Client: The target is the DinB-like domain-containing protein from Pirellulaceae, and the binder is an antibody Fv.
Target sequence: MNELLRTIEAYAKGPDRLESAVAGLAREQRHAKPGPGDWSIHEVVVHLADSDSVSIERMKRIAAMEEPKLLDYDETAFIRELKPELQTIEDALLLFRVNRRQWSRVLRTLPESIFDRVGHHSVSGPVSLRQMIPLYIEHLEGHLAFIRQKRERLMCPLETEQ
Starting sequence, heavy chain (H:) and light chain (L:), each numbered sequentially: VH: EVQLVESGGGLVQPGGSLRLSCAASGFTLEDYRIHWVRQAPGKGLEWVASIRASVDLTYYADSVKGRFTISADTSKNTAYLQMNSLRAEDTAVYYCARGRPGFDFLSLWSFEYWGQGTLVTVSS VL: DIQMTQSPSSLSASVGDRVTITCRASQSGLIALAWYQQKPGKAPKLLIYSVSKLASGVPSRFSGSRSGTDFTLTISSLQPEDFATYYCQQDNLYSLTYTFGQGTKVEIK

Here is the predicted structure of the unmutated complex.
Amino acid sequence: MNELLRTIEAYAKGPDRLESAVAGLAREQRHAKPGPGDWSIHEVVVHLADSDSVSIERMKRIAAMEEPKLLDYDETAFIRELKPELQTIEDALLLFRVNRRQWSRVLRTLPESIFDRVGHHSVSGPVSLRQMIPLYIEHLEGHLAFIRQKRERLMCPLETEQ
Amino acid sequence: EVQLVESGGGLVQPGGSLRLSCAASGFTLEDYRIHWVRQAPGKGLEWVASIRASVDLTYYADSVKGRFTISADTSKNTAYLQMNSLRAEDTAVYYCARGRPGFDFLSLWSFEYWGQGTLVTVSS
Amino acid sequence: DIQMTQSPSSLSASVGDRVTITCRASQSGLIALAWYQQKPGKAPKLLIYSVSKLASGVPSRFSGSRSGTDFTLTISSLQPEDFATYYCQQDNLYSLTYTFGQGTKVEIK
């Protein structure tokens, strides 16, 4: 329980970490693609909002349903086909924040046994609610590292933190 | 060039303490999971501990819980393993390893880069 | 904890042989598995992650696959540099910890 609650709190802090990672960037810097095939910082933030919405729906199924089926999705197709330039970074950040905030409130109240419930992902196979929380913490942290690397290439590194 | 350099190994008596360091270069330690993995002489690999320093998440093997503490000093780009109440079975080469970068769920947990190891011998 | 039972514990093979190594998980539901190669006196090297994806710089003669709780590393045509000990590694999907198999030593016949 104590380790689980710490994990939930780290998950809940994600929105602040994402907002800090993109702070101070001009529109041109957010849309720049430093290398061929690379997503811009803007596209990464839109992707994070998409991925978080998908993950929360999956976690809700696991918590509320008996051994639900969890669909895969094509994250690259979402960015390629769904007009990321029309999806403002402000709205993407707000979606990410509200989703994590509300879901974290629910997660804090669930009995520990619920975290051992399993859903069946079409590609990955069985996955528990307990596993999904750190997976999405790591997913965000991986993208935050990617954003920092892009800022270095664009010569706009983050200010010191800690 | 990505490098991990372990130090701090040595001979220690049972019940003693030792602190290992893992100095990282070529990458920002805060951006990756850092792991300690040990190998007793002539034996296989055993995971010991992991840290995600950016969010202060730590994980431990049952064999070391309560005795070992993993930590990081991001200003020095260095991870640490504080080992207390050492036992003979803790004798091993201790490796520091970095997890894979990125956002592929199944790849986040593999150990992509390894240091050279530092030997810890627990003996009277 | 989830245990990984790796087989065989050792094998002897000749250059050019096809070699298979199996790792069996004690429980269903594992979704992440990696394979490592270790030569004497050296740190392990990542070969395969996510069950079947080759790590950077790893020759295509290495492949990974899964059937239920059985995971297999295959070396299609053994080369002199492939004589080493191989370990599987999985995360413990229920406790967020890692477990290695006990290793398979591949020796010259």
The structures and binding effects discussed here are plausible, but all of them are computed and none is measured.

Client: The first design makes three edits to that parent sequence: P to V at position H:101, F to E at position H:103, and L to F at position L:96. What do the old residues do, and how does the design fare?

Consultant: All three sit in third CDR loops. H:P101 has no lasting contact with the target, H:F103 rests against target H143, and L:L96 lies on target P134. Together the edits are predicted to be helpful, so this design becomes the parent sequence. H:E103 now hydrogen-bonds to the backbone of target W39 and lies against W39 and F146, although its negative charge is close to that of target D38. L:F96 covers P134, L135 and E138, while H:V101 makes only light contact around A145 and F146. A likely reason is that the new side chains offer both a polar partner for W39 and more greasy surface for P134 and L135, but the three effects cannot be separated.

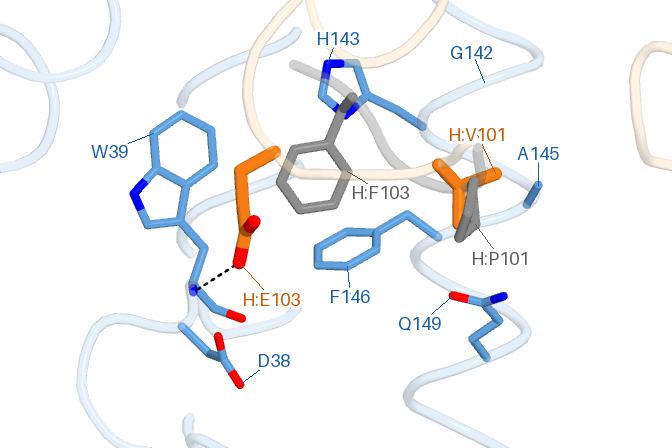
P to V at position H:101 and F to E at position H:103, with the old side chains gray, the new ones orange and target residues D38, W39, G142, H143, A145, F146 and Q149 blue. Here and below, any dashes link polar atoms that lie close in one sampled model; the discussion ignores those that don't recur across predictions.

Client: Next, D to E at position H:31, in CDR-H1. What is at stake there?

Consultant: H:D31 forms a salt bridge with target R148 and lies against it. The edit is predicted to be harmless, with no real change in the modelled interface, and the parent sequence stays as it is. H:E31 keeps both the salt bridge and the packing. Aspartate and glutamate carry the same charge, which probably explains why so little changes.

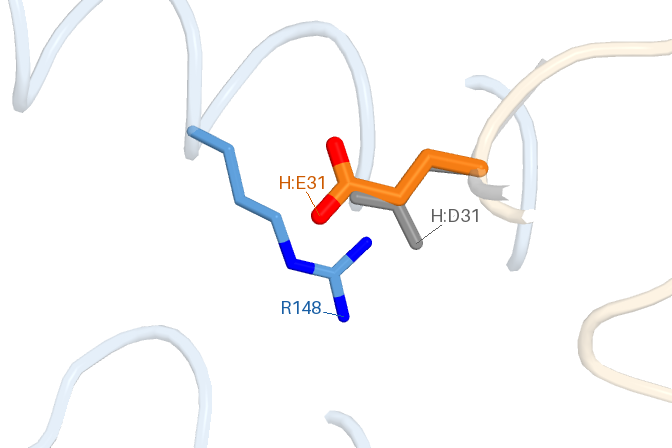
D to E at position H:31, with target residue R148.

Client: What about L to K at position H:57, in CDR-H2?

Consultant: H:L57 nestles against target I137 and E138. Here the modelled interface deteriorates badly: the edit is predicted to be very harmful and is dropped. The model finds no dependable placement for H:K57, so its contacts cannot be read. One might hope for attraction between lysine and E138, but a charged side chain is probably a poor replacement for a greasy one beside I137.

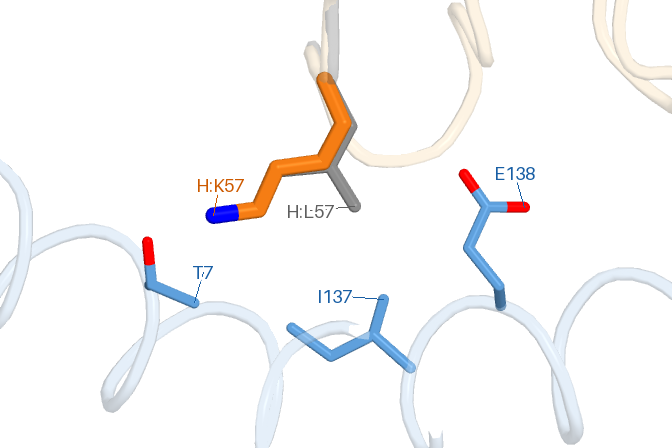
L to K at position H:57, with target residues T7, I137 and E138.

Client: Suppose position H:103 goes from E back to F, with nothing else altered.

Consultant: In the parent sequence, H:E103 hydrogen-bonds to the backbone of target W39 and touches W39 and F146, with target D38 close by. Going back to F is predicted to be very harmful, so E stays. H:F103 does gain contact with target H143 and still touches W39 and F146, but phenylalanine has no polar group to replace the lost hydrogen bond. That loss is the likely reason, and it seems to outweigh any relief from moving a negative charge away from D38.

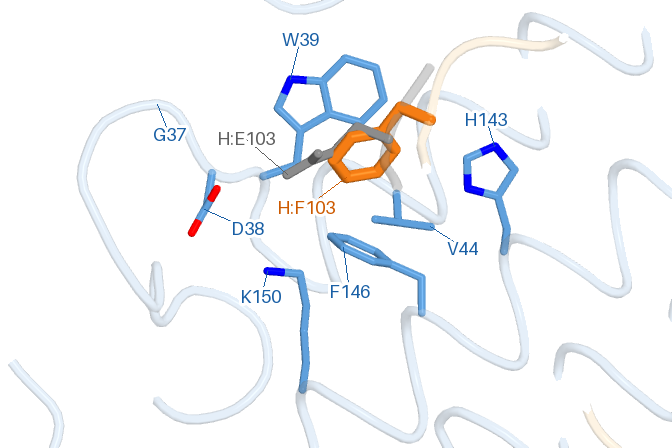
E to F at position H:103, with target residues G37, D38, W39, V44, H143, F146 and K150.

Client: The next design pairs Y to H at position H:32 with R to D at position H:52. What do those residues hold?

Consultant: H:Y32, in CDR-H1, lies on target A145 and hydrogen-bonds to Q149. H:R52, in CDR-H2, reaches E138 and E141 and forms a salt bridge with E138. Making both edits is predicted to be very harmful, and neither is carried forward. Neither new side chain settles into a reliable position. Placing a negative aspartate near two target glutamates probably causes repulsion, though the share due to H:H32 remains unknown.

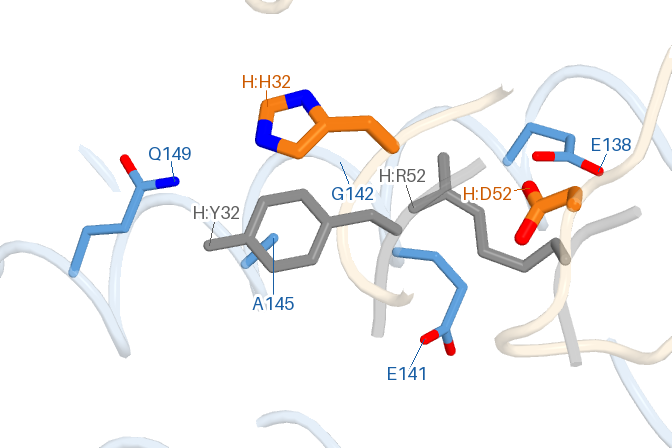
Y to H at position H:32 and R to D at position H:52, with target residues E138, E141, G142, A145 and Q149.

Client: Back to position H:31, this time D to Y.

Consultant: H:D31 still has its salt bridge with target R148. The modelled interface improves with tyrosine there, and the design becomes the parent sequence. H:Y31 gives up the salt bridge but continues to lie against R148. An aromatic ring can interact well with a positively charged arginine, which may more than compensate. There is also a small shift in the light chain, where L:L30 replaces L:I31 in touching target S124.

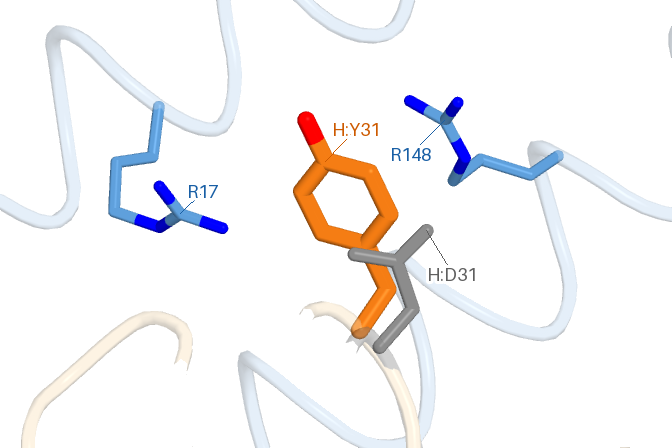
D to Y at position H:31, with target residues R17 and R148.

Client: Now two phenylalanines become tyrosines: F to Y at position H:105 and F to Y at position L:96. Does the extra hydroxyl matter?

Consultant: H:F105, in CDR-H3, touches target L135 and H139, and L:F96 covers P134, L135 and E138. As a pair, the edits are predicted to be very harmful, and both positions remain F. The whole binding pose shifts. H:Y105 keeps only L135, while L:Y96 turns to target L4, T7, R130 and P134 and hydrogen-bonds to the backbone of R130. The added polarity may suit the greasy surface around L135 poorly, but this design does not show which tyrosine is responsible.

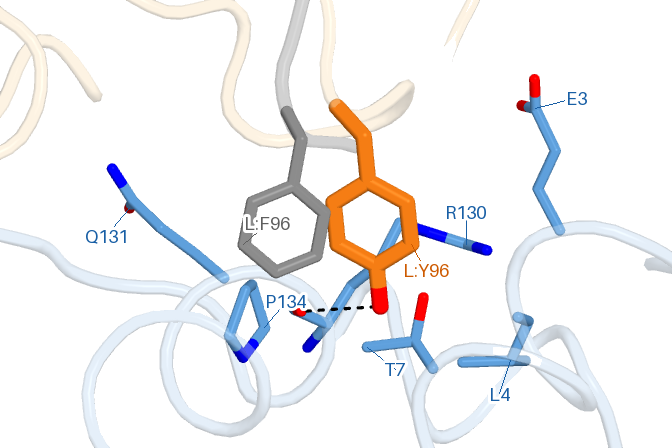
F to Y at position L:96, with target residues E3, L4, T7, R130, Q131 and P134.

Client: The next design makes two edits in CDR-H2: R to Q at position H:52 and S to G at position H:54.

Consultant: H:R52 has its salt bridge with target E138 and also contacts E141, to which H:S54 hydrogen-bonds. This pair is predicted to be harmful, so the parent sequence keeps R and S. H:Q52 still lies against both glutamates but, being uncharged, cannot form the salt bridge. H:G54 has no side chain to hydrogen-bond with E141 and only grazes target R17. Those two losses probably outweigh a new salt bridge from H:E30 to R17, though their separate costs are unknown.

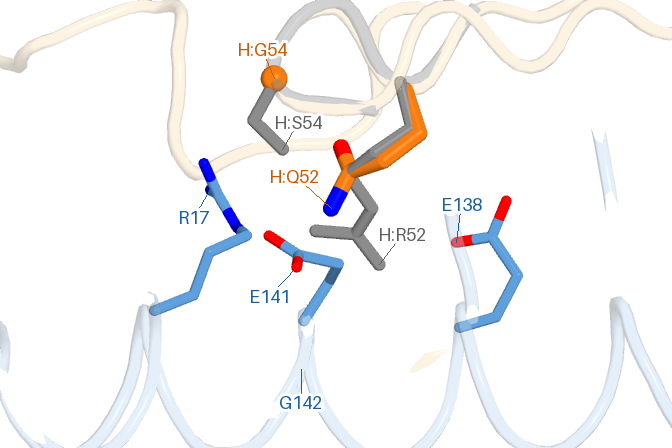
R to Q at position H:52 and S to G at position H:54, with target residues R17, E138, E141 and G142.

Client: And Y to G at position L:94, in CDR-L3?

Consultant: L:Y94 is a busy residue: it hydrogen-bonds to target S124 and lies against S124, V127, Q131 and L135. Removing its side chain is predicted to be harmful, and the edit is not kept. L:G94 has no lasting contact with the target. The likely reason is simple, since glycine offers neither the ring nor the hydroxyl.

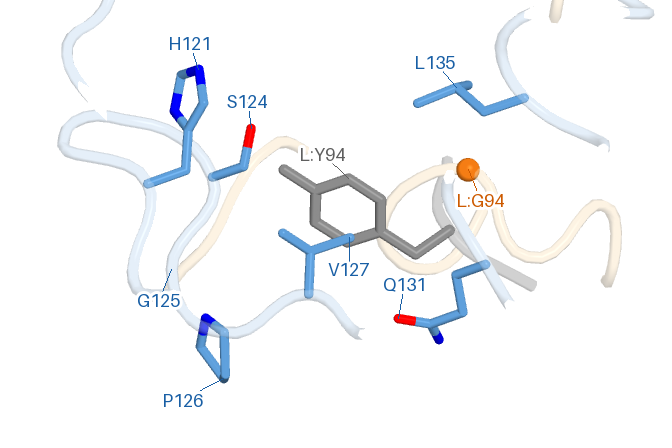
Y to G at position L:94, with target residues H121, S124, G125, P126, V127, Q131 and L135.

Client: Consider D to R at position H:104, in CDR-H3.

Consultant: H:D104 makes no lasting contact with the target. Its replacement by arginine is predicted to be helpful, and R joins the parent sequence. H:R104 reaches target W39, E75 and T76, with a hydrogen bond to T76. A long, positively charged side chain probably suits this spot because it can span more surface and has the opposite charge to E75.

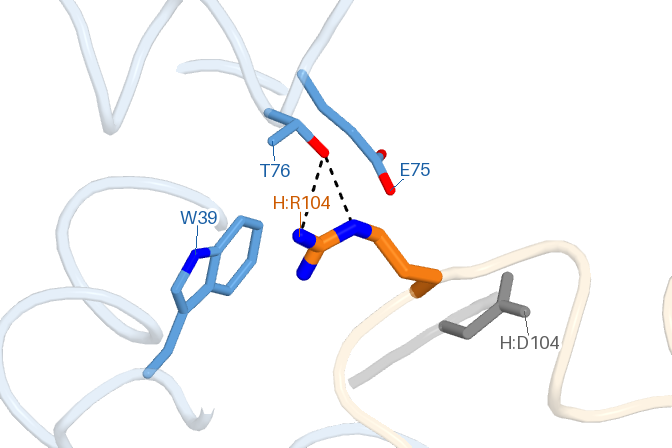
D to R at position H:104, with target residues W39, E75 and T76.

Client: The next design combines R to K at position H:52 with V to P at position H:101. Lysine at least keeps the charge.

Consultant: It does, and the residue it replaces makes the salt bridge with target E138 and touches E141. H:V101 lies against A145, F146 and Q149. Even so, the modelled interface deteriorates sharply; the pair is predicted to be very harmful and is set aside. Neither new side chain has a trustworthy placement, so the contacts do not explain the size of the drop, nor can it be assigned to one edit.

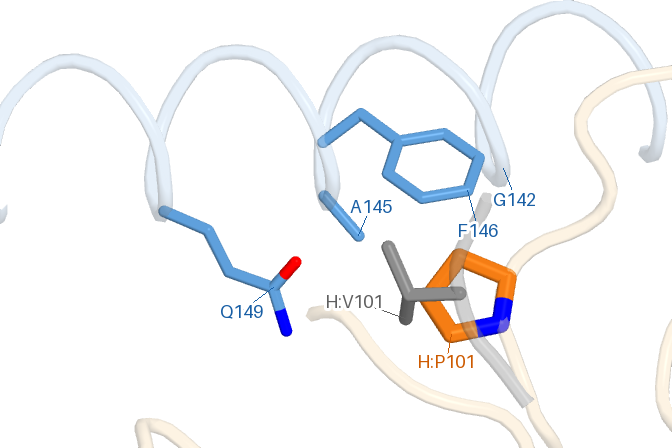
V to P at position H:101, with target residues G142, A145, F146 and Q149.

Client: What does S to A at position H:107 do?

Consultant: H:S107 is in CDR-H3 but has no lasting contact with the target. The edit is predicted to be harmless, and the parent sequence keeps S. H:A107 has no lasting contact either, which fits the flat result. Elsewhere, L:L93 now touches target L135, with no clear benefit.

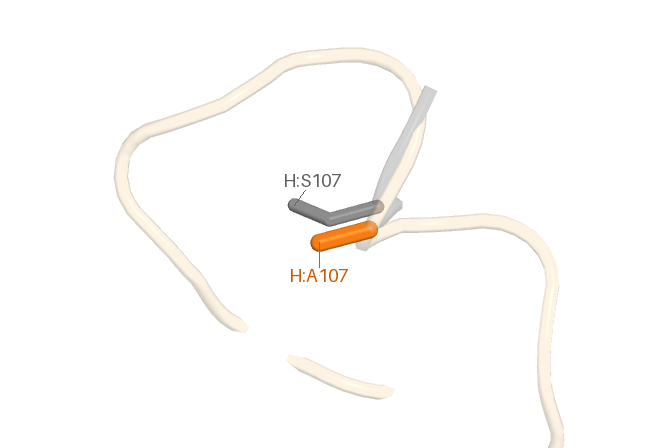
S to A at position H:107, where no target residue is close enough to be drawn.

Client: Then comes Y to F at position H:31 together with E to L at position H:103.

Consultant: H:Y31 lies on target R148. H:E103 touches D38, W39 and F146 and hydrogen-bonds to the backbone of W39. The two edits together are predicted to be harmful, so both old residues stay. H:F31 still rests against R148, and H:L103 still touches W39 and F146 but loses the hydrogen bond. That loss is a plausible cause, in line with the earlier result for F at H:103, although this design does not isolate it.

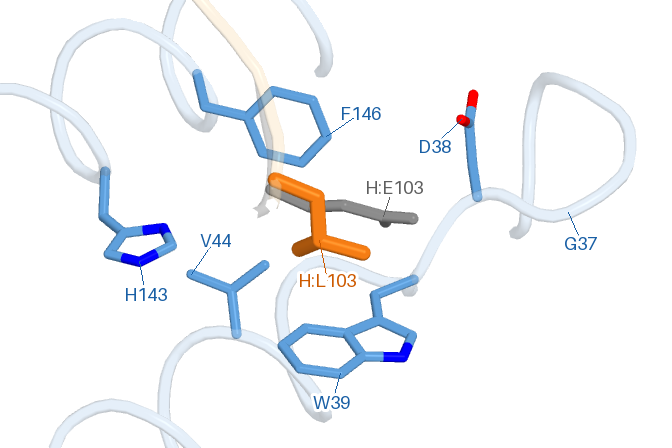
E to L at position H:103, with target residues G37, D38, W39, V44, H143 and F146.

Client: Another triple: Y to F at position H:32, L to F at position H:57, and F to Y at position H:105.

Consultant: In the parent sequence H:Y32 touches target A145, H:L57 lies against I137 and E138, and H:F105 covers L135 and H139. The set is predicted to be harmless overall, and the parent sequence is unchanged. H:F32 and H:Y105 keep their predecessors' contacts, while H:F57 adds P134. H:W109 loses its contact with L135. All three edits retain an aromatic or greasy character, which probably explains the tolerance, though small effects could be cancelling out.

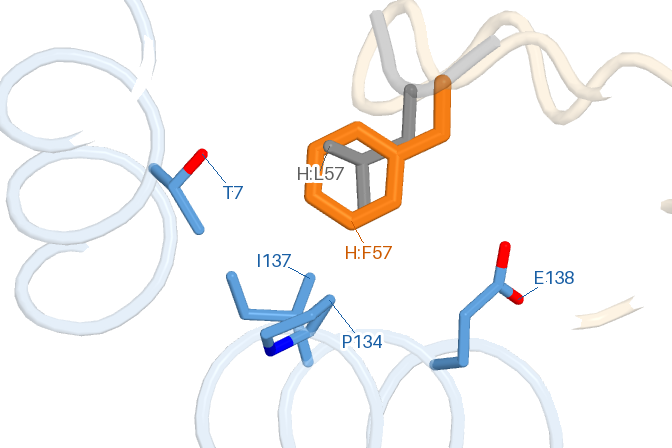
L to F at position H:57, with target residues T7, P134, I137 and E138.

Client: What of R to K at position H:33 with L to E at position H:108?

Consultant: H:R33, in CDR-H1, forms a salt bridge with target E138, and H:L108, in CDR-H3, lies on G142. The pair is predicted to be helpful and enters the parent sequence. H:K33 keeps the salt bridge, as its positive charge allows. H:E108 still touches G142, but its negative charge is near that of E138. H:R104 also loses its hydrogen bond to T76, and H:W109 its contact with L135. The listed contacts therefore do not explain the gain, and neither edit can claim it.

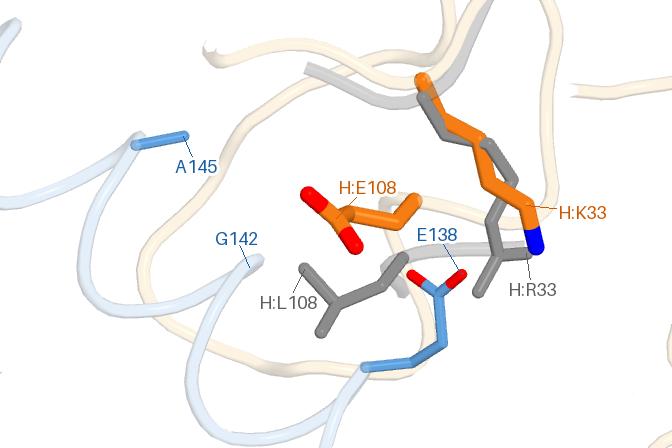
R to K at position H:33 and L to E at position H:108, with target residues E138, G142 and A145.

Client: Which design is the overall best?

Consultant: It is the current parent sequence, predicted to be far better than the start. It carries Y31, K33, V101, E103, R104 and E108 in the heavy chain and F96 in the light chain.
Final sequence: VH: EVQLVESGGGLVQPGGSLRLSCAASGFTLEYYKIHWVRQAPGKGLEWVASIRASVDLTYYADSVKGRFTISADTSKNTAYLQMNSLRAEDTAVYYCARGRVGERFLSEWSFEYWGQGTLVTVSS VL: DIQMTQSPSSLSASVGDRVTITCRASQSGLIALAWYQQKPGKAPKLLIYSVSKLASGVPSRFSGSRSGTDFTLTISSLQPEDFATYYCQQDNLYSFTYTFGQGTKVEIK

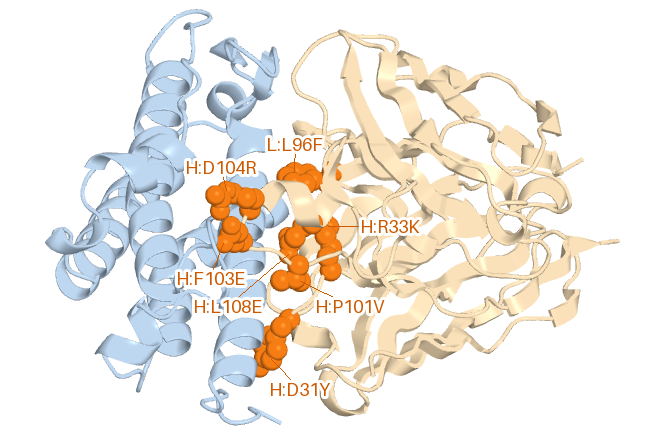
The whole final complex, with the target pale blue, the binder pale orange and the side chains that differ from the start shown as orange spheres.

Client: So what does this target want from a binder?

Consultant: The predictions favor positive charge opposite target E138 and E141. H:R52 is best left alone, since D, Q and K all appear in harmful designs, though always beside another edit. At H:33, arginine and lysine both make the salt bridge. H:S54 is worth keeping for its hydrogen bond to E141, with the same caution about paired edits.

Around P134, L135 and I137, the predictions favor greasy or aromatic side chains. H:57 suits L, may accept F, and should not be K. L:96 does well as F; Y there appears only in a harmful pair. Its partner, Y at H:105, is tolerated in a later triple, which casts some suspicion on L:Y96 without proving it. L:Y94 should keep its full side chain.

Near W39, H:103 calls for glutamate, which can hydrogen-bond to the backbone; F alone is very harmful there, and L fares badly in a pair. H:104 favors a long, positive arginine over aspartate. Against R148, tyrosine at H:31 is preferred to either acidic residue, even without a salt bridge.

Above all, avoid negative charge at H:52, lysine at H:57 and the loss of the polar group at H:103. H:E108 shows that a like charge nearby is not always disqualifying, but its own contribution remains unresolved.